# Minibinder variants against bacterial glycine cleavage system H protein

The target is the bacterial glycine cleavage system H protein.

Target sequence: MSQTRFTEDHEWIKTEGDGPATVGITPYAAEQLGDVVFVELPEVGKSFKKGDEIAVVESVKAASEIYAPVSGKVVEVNGALEDAPGKVNEDAHGAGWFFKLEVADASELDALMDEAAYQKHVD

Starting binder sequence: MRPIVEMEVDKRRHVFIATLFNPDGTTEEYVVSLDDPGIEDKIRAAARRHRQDPERVAEVLRYQLAAN

Structure prediction before any mutation:
Amino acid sequence: MSQTRFTEDHEWIKTEGDGPATVGITPYAAEQLGDVVFVELPEVGKSFKKGDEIAVVESVKAASEIYAPVSGKVVEVNGALEDAPGKVNEDAHGAGWFFKLEVADASELDALMDEAAYQKHVD
Amino acid sequence: MRPIVEMEVDKRRHVFIATLFNPDGTTEEYVVSLDDPGIEDKIRAAARRHRQDPERVAEVLRYQLAAN
């Protein structure tokens, strides 16, 4: 069963059954940034607490910090963004994913917005 | 994501404009002439004042200058 949750800071996190959760930024966030030219991804194997700085995104006009949407351990990063960071703009929920987390505390997911709440947040 | 810096070039005024974000989300705007030979040093100093990484902020500046 797949579920996507959102932070107020425009991160999405998608869970699929028992596997790791995938994290990225929303199309809204990518549009506000402009053309993404570089991403700084976390080290695989490192653990983070909810709200820790975990990644950086840089565009032609801006730089922003990405914060861990939930506590967890990084199990995978999207290496394709090293050569093709524009995937963040082109396919924010798909090929533009940033990293995958082994979620430490599943209850932290329940505190995040569902899609309907997120759409209201960005209206 | 939370902003570190936002930048633009205003060609009419011949200036570079950077908005630096503090960790608490408050901001300060810096307006620097495009002809200023110290523009990178000034923007790096601004980043330090706002407790942001000066190398990261300088990278955005250099991209902006190369694009304009």
């Amino acid at each position: 069963m797949s579920q996507t949750r959102f932070t107020e800071d425009h991160e999405w996190i998608k869970t699929e059954g028992d596997g790791p959760a995938t994290v990225g930024i929303t199309p809204y966030a990518a549009e506000q940034l402009g053309d993404v030219v570089f991403v700084e991804l976390p080290e695989v194997g490192k653990s983070f607490k909810k709200g820790d700085e975990i990644a950086v995104v840089e565009s032609v006009k801006a730089a922003s910090e990405i914060y861990a949407p939930v506590s967890g351990k990084v199990v995978e990063v999207n290496g394709a963004l090293e050569d093709a960071p524009g995937k963040v703009n082109e396919d924010a929920h798909g090929a533009g994913w940033f990293f995958k987390l082994e979620v430490a505390d599943a209850s932290e997911l329940d505190a995040l917005m569902d899609e309907a709440a997120y759409q209201k947040h960005v209206d | 994501m939370r902003p570190i810096v936002e930048m633009e070039v205003d060609k009419r005024r011949h200036v570079f404009i950077a908005t630096l974000f503090n960790p608490d989300g408050t901001t300060e705007e810096y307006v620097v002439s495009l002809d200023d030979p110290g523009i990178e040093d000034k923007i790096r100093a601004a980043a330090r004042r706002h407790r942001q990484d000066p190398e990261r902020v300088a990278e955005v500046l250099r991209y902006q200058l190369a694009a304009n």

All structures and outcomes here are computed predictions, untested by experiment.

## 1. Variant M1N, R2L

Following M1N and R2L, the complex is predicted to be far less stable. In the parent, the best design so far, M1 nestles among target I25, A29, L33 and I66, while R2 forms a salt bridge with target D9. The variant cannot be placed reliably, perhaps because it gives up both a hydrophobic anchor and a charge.

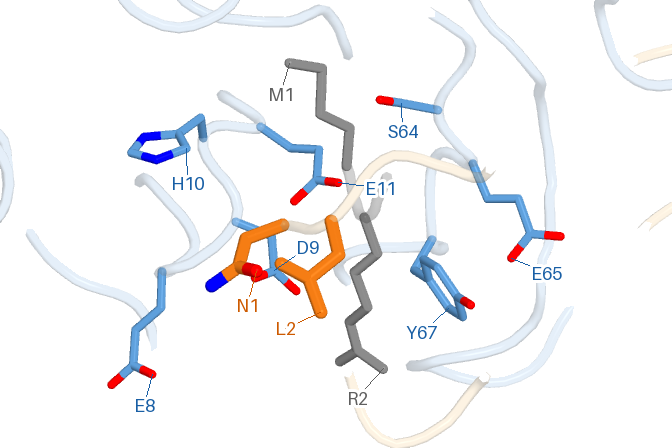
M1N and R2L overlaid on the parent's pose near target D9, E11 and Y67, with old side chains gray, new ones orange and target residues blue. Here and below, any dashes link polar atoms that lie close in one sampled model; only those that persist from model to model count as bonds in the text.

## 2. Variant M7L, I43M

Compared with the parent, M7L with I43M produces looser predicted binding. L7 keeps the backbone hydrogen bond to target K61 and adds packing there, but binder Q64 loses its bond to the backbone of target V60. Binder position 43 makes no lasting target contact, though an indirect cost is possible.

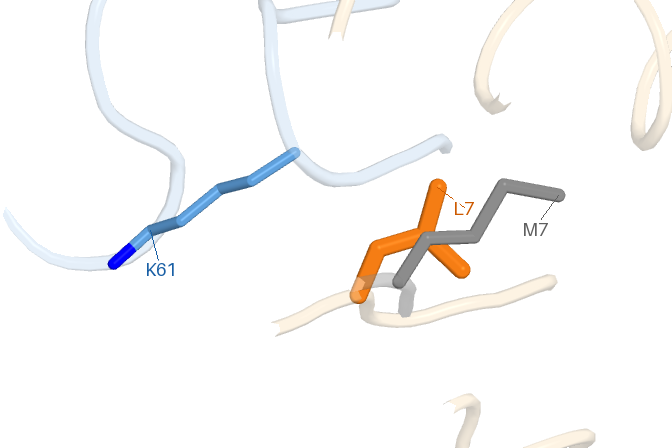
M7L beside target K61.

## 3. Variant P3K, I43M

With P3K and I43M present, the binder's hold is expected to loosen. Like proline, K3 only grazes target A63 and S64, and M43 stays off the interface. The contacts do not explain the loss.

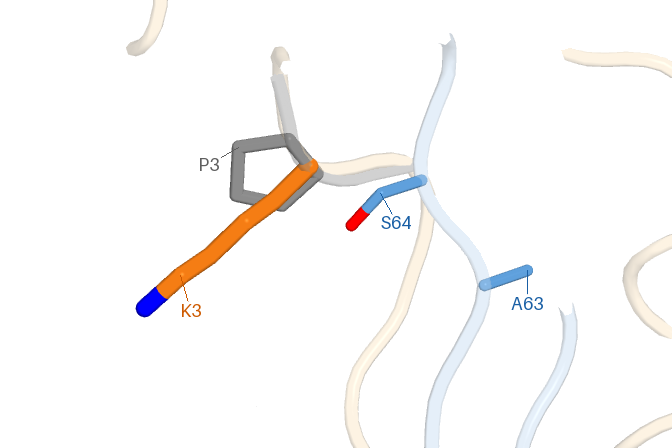
P3K beside target A63 and S64.

## 4. Variant P3K, M7F

P3K and M7F render the binder far weaker in predicted affinity. K3 merely skims the target, and F7 retains the backbone bond to target K61. No contact is lost, so the cause may lie in how the binder's first strand holds its shape.

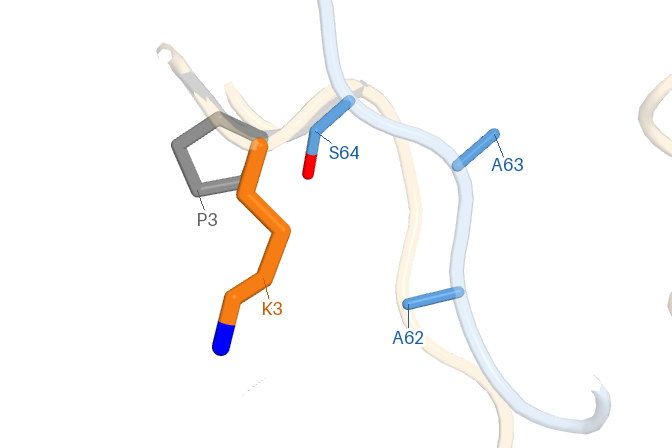
P3K beside target A62, A63 and S64.

## 5. Variant I17D, E59R

I17D with E59R is modelled as a neutral change, and the parent stays. E59R turns a like-charge encounter with target E58 into a salt bridge, and binder Y63 gains a hydrogen bond to the same glutamate. I17D, off the interface, may cancel a benefit by putting a charge at a formerly hydrophobic strand position.

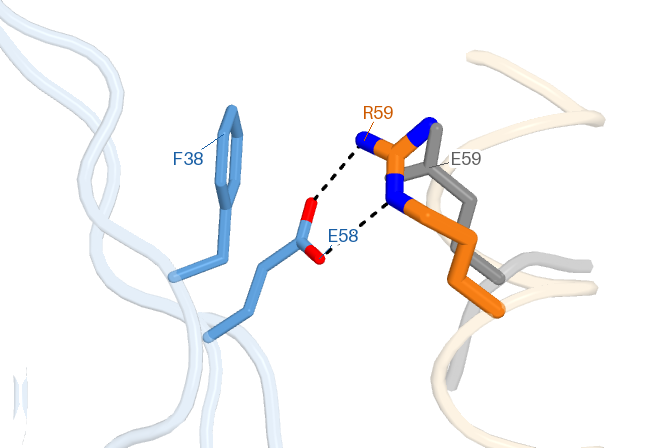
E59R beside target F38 and E58.

## 6. Variant E59R, Q64F

Once E59R and Q64F are made, the binder is predicted to grip more tightly than the parent. R59 again pairs with target E58. Q64 touched target K61 and hydrogen-bonded to the backbone of target V60; F64 lies against both residues and bonds to that backbone through its own. Charge pairing and added nonpolar contact may both contribute, and both replacements are carried forward.

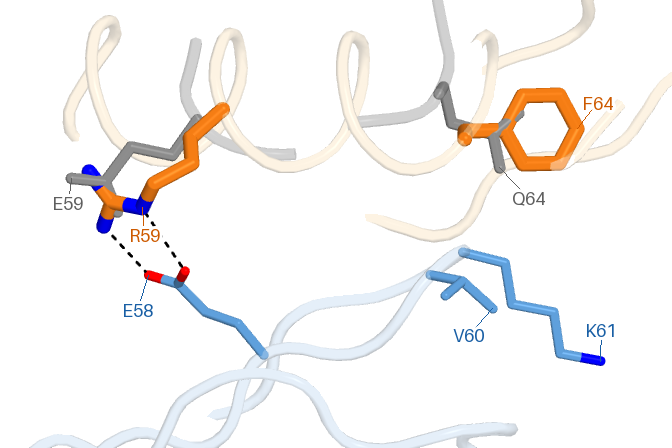
Q64F and E59R beside target E58, V60 and K61.

## 7. Variant M7H, V60Y

After M7H and V60Y, the modelled complex is far less stable. In the parent, M7 bonds to the backbone of target K61, and binder V60 fits against target E58, K61 and A62. Tyrosine may be too large for that space, but the variant's placement is uncertain and M7H could share the blame.

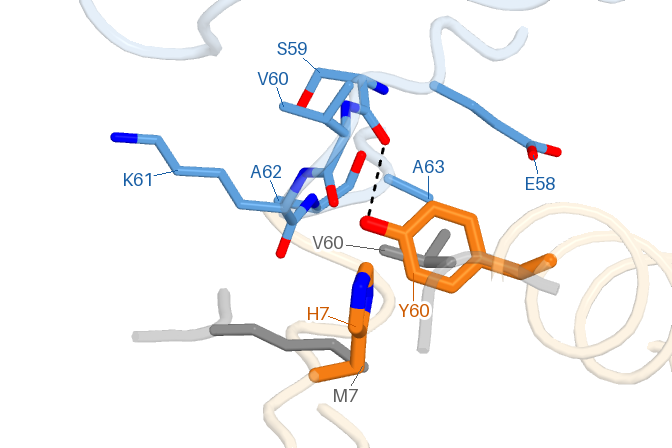
V60Y and M7H beside target residues E58 through A63.

## 8. Variant E6H, Q52E

Relative to the parent, E6H with Q52E gives about equivalent predicted binding, and neither is kept. Binder position 6 only brushes target K61 and A62 with either side chain. E52 loses a marginal contact with target E65, while binder R2 gains a salt bridge to target E53, with no evident net benefit.

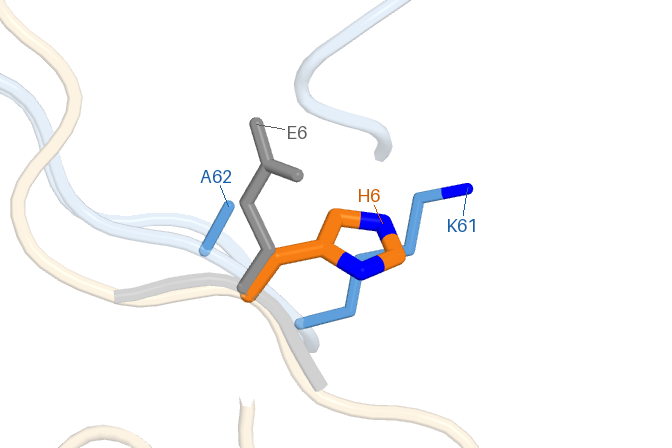
E6H beside target K61 and A62.

## 9. Variant R2Y, Y63R

With R2Y and Y63R in place, the computed hold on the target loosens. Y2 preserves the backbone bond to target E65 and the contact with target Y67. R63 still meets target V37 and adds a salt bridge to target E58, but binder R56 loses contact with target A63. A third arginine around E58 may crowd the others.

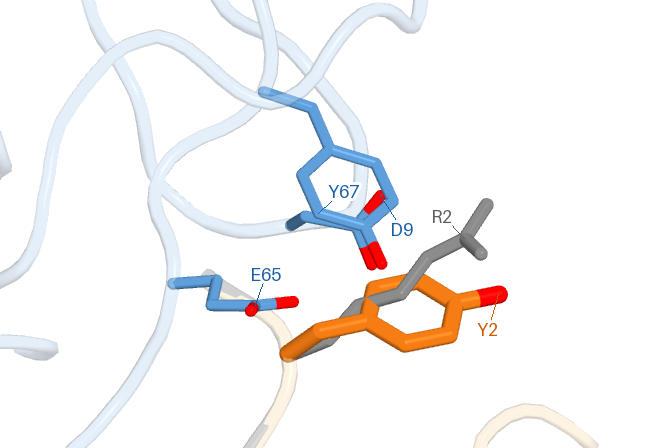
R2Y beside target D9, E65 and Y67.

## 10. Variant Q52H, R59Q

Q52H and R59Q leave the design a less potent binder, by prediction. Q59 cannot keep the salt bridge to target E58, H52 has no stable target contact, and binder R56 loses packing against target E58 and A63. This suggests that the charge at binder position 59 matters, although its effect is not isolated.

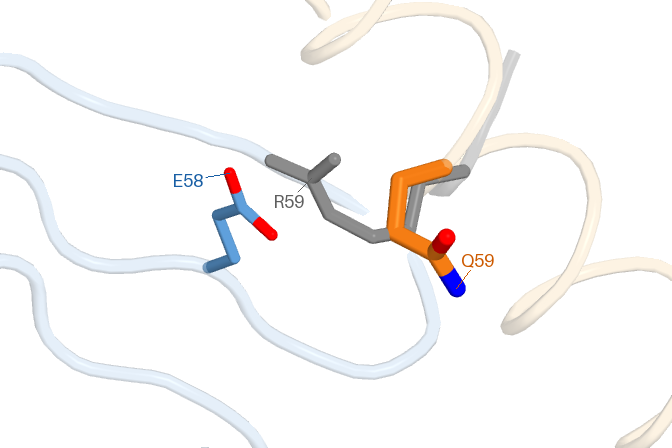
R59Q beside target E58.

## 11. Variant R56E, R59L

R56E with R59L is predicted to make a far worse binder. The parent's R56 forms salt bridges with target E40 and E58 and rests against target V56 and A63. E56 instead brings a negative charge near E40, while L59 gives up the other bridge to E58. Lost attraction and new repulsion probably combine.

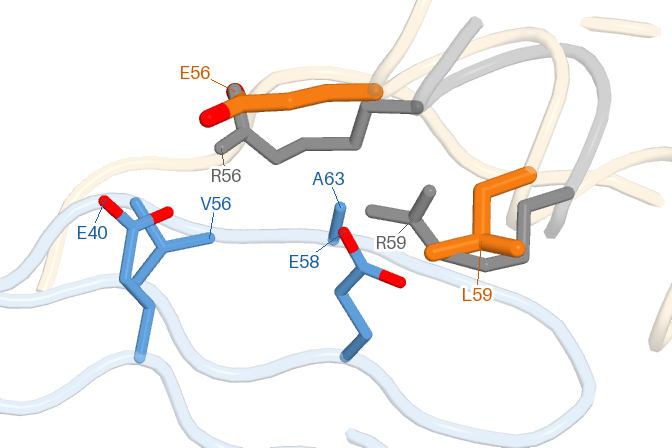
R56E and R59L beside target E40, V56, E58 and A63.

## 12. Variant M1F, R2A

Once M1F and R2A are made, the expected grip is looser than the parent's. F1 occupies methionine's site among target A29, L33, S64 and I66 and also reaches target H10. A2 still touches target Y67, and the backbone bonds persist. The contacts offer no clear cause, though the rigid ring may fit less well, or arginine's charge may be missed.

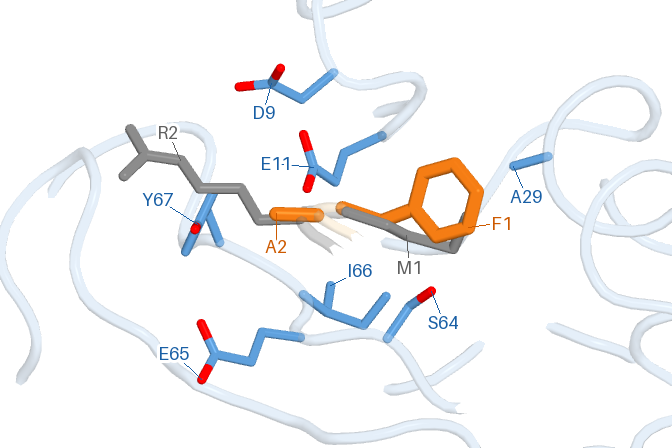
M1F and R2A beside target D9, A29, I66 and Y67.

## 13. Variant R56Y, R59S

Following R56Y and R59S, the computed complex is far less stable. Neither new side chain can supply the parent's salt bridges to target E40 and E58. No dependable binding arrangement emerges, consistent with these arginines helping to position the binder's second helix.

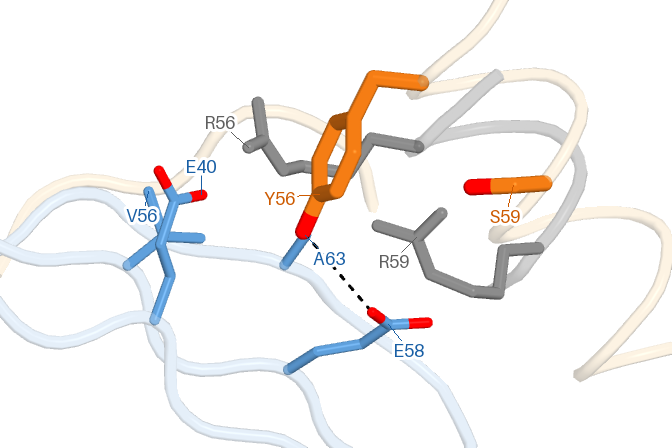
R56Y and R59S beside target E40, V56, E58 and A63.

## 14. Variant R2K, I4S

Against the parent, R2K with I4S yields looser modelled binding. K2 keeps arginine's contacts and forms a salt bridge with target D9. S4 retains the backbone bond to target A63 but loses isoleucine's packing against target S64 and E65, a plausible cost. Binder R56 also trades its bridge to target E58 for one to E65.

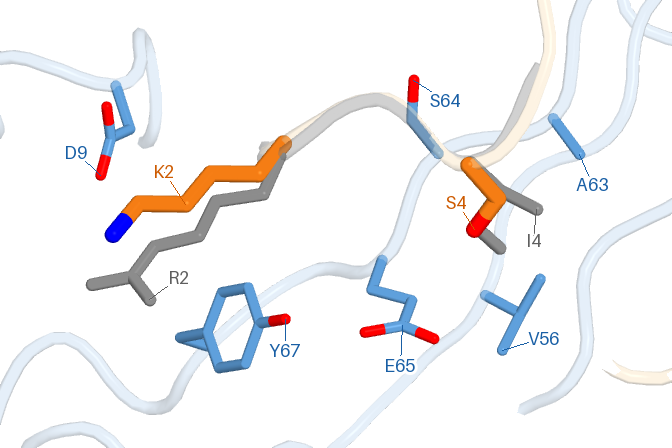
R2K and I4S beside target D9, A63, S64 and E65.

## 15. Variant N22S, Q52R

With N22S and Q52R present, the binder's hold is predicted to tighten. Where Q52 hardly reached target E65, R52 forms a salt bridge with it, and binder Y63 gains contact with target V60. Binder position 22 stays off the interface, so the new charge pair is the likelier cause, though it is not tested alone. Both replacements are carried forward.

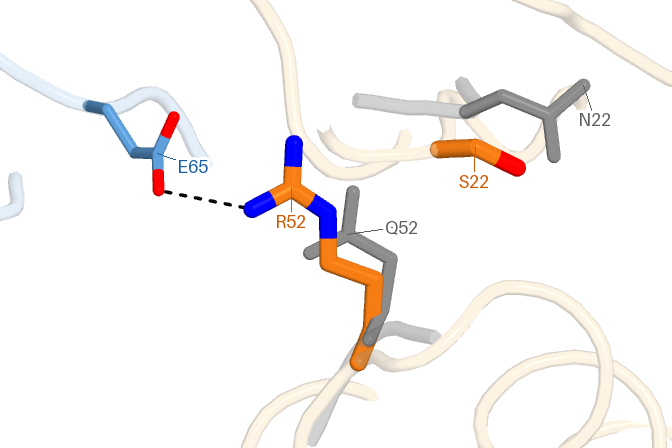
Q52R and N22S, with target E65.

## 16. Variant V5Y, F64Y

V5Y and F64Y render the design a far less potent binder in the model. Y5 hydrogen-bonds to target E58 and spreads onto target K61 and A62, while binder V60 loses contact with all three, suggesting displacement by the ring. Y64 loses phenylalanine's backbone bond and its close fit against target V60 and K61.

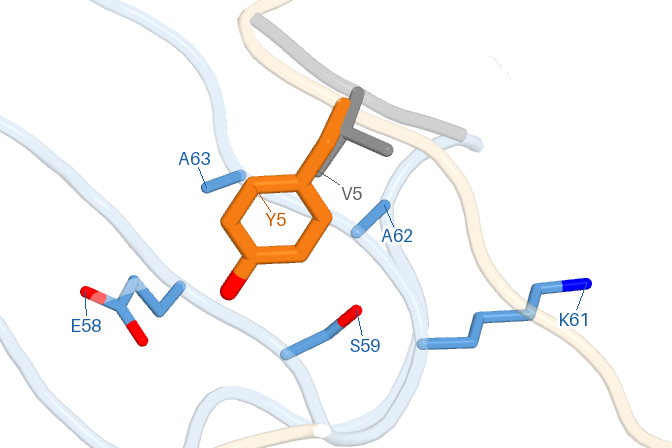
V5Y beside target E58, K61, A62 and A63.

## 17. Variant P3V, V5L

P3V with V5L is computed to give a worse binder. V3, like proline, makes only glancing contact. L5 keeps the backbone bond to target A63 but loses the packing there, and binder V60 and Y63 lose contact with target K61 and V60, respectively. Leucine may sit less well than compact valine, or the proline may matter for shape.

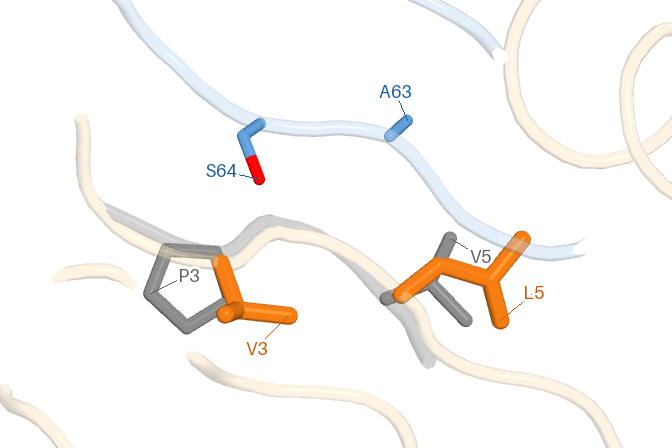
V5L and P3V beside target A63 and S64.

## What the target wants from a binder

The best design is variant 15, which carries N22S, Q52R, E59R and Q64F. It is predicted to bind far better than the start, with a confidently modelled interface.

Final binder sequence: MRPIVEMEVDKRRHVFIATLFSPDGTTEEYVVSLDDPGIEDKIRAAARRHRRDPERVARVLRYFLAAN

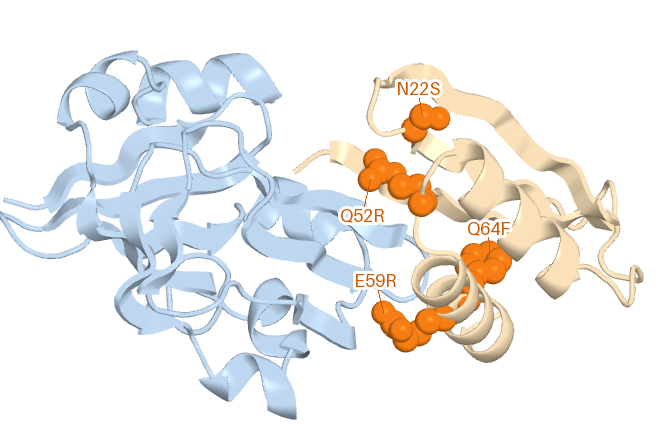
The final complex, with the target pale blue, the binder pale orange and side chains that differ from the start as orange spheres.

The predictions favor a binder strand whose residues 2, 4, 5 and 7 pair backbone to backbone with target E65, A63 and K61. They favor methionine at binder position 1 for the hydrophobic site around target L33 and I66, a positive residue at 2, and branched nonpolar side chains, isoleucine and valine, at 4 and 5.

On the second helix and nearby loop, they favor arginines at binder positions 52, 56 and 59, facing target E65, E40 and E58. A compact V60 and aromatic Y63 and F64 on the binder cover the target's V60–K61 loop.

Replacements come in pairs, so individual effects remain inferences. Even so, the predictions argue against removing or reversing the charges at binder positions 56 and 59, enlarging 5 or 60, making 1 or 4 polar, or replacing P3. An added salt bridge or hydrogen bond is no guarantee of better predicted binding, especially when existing packing is lost.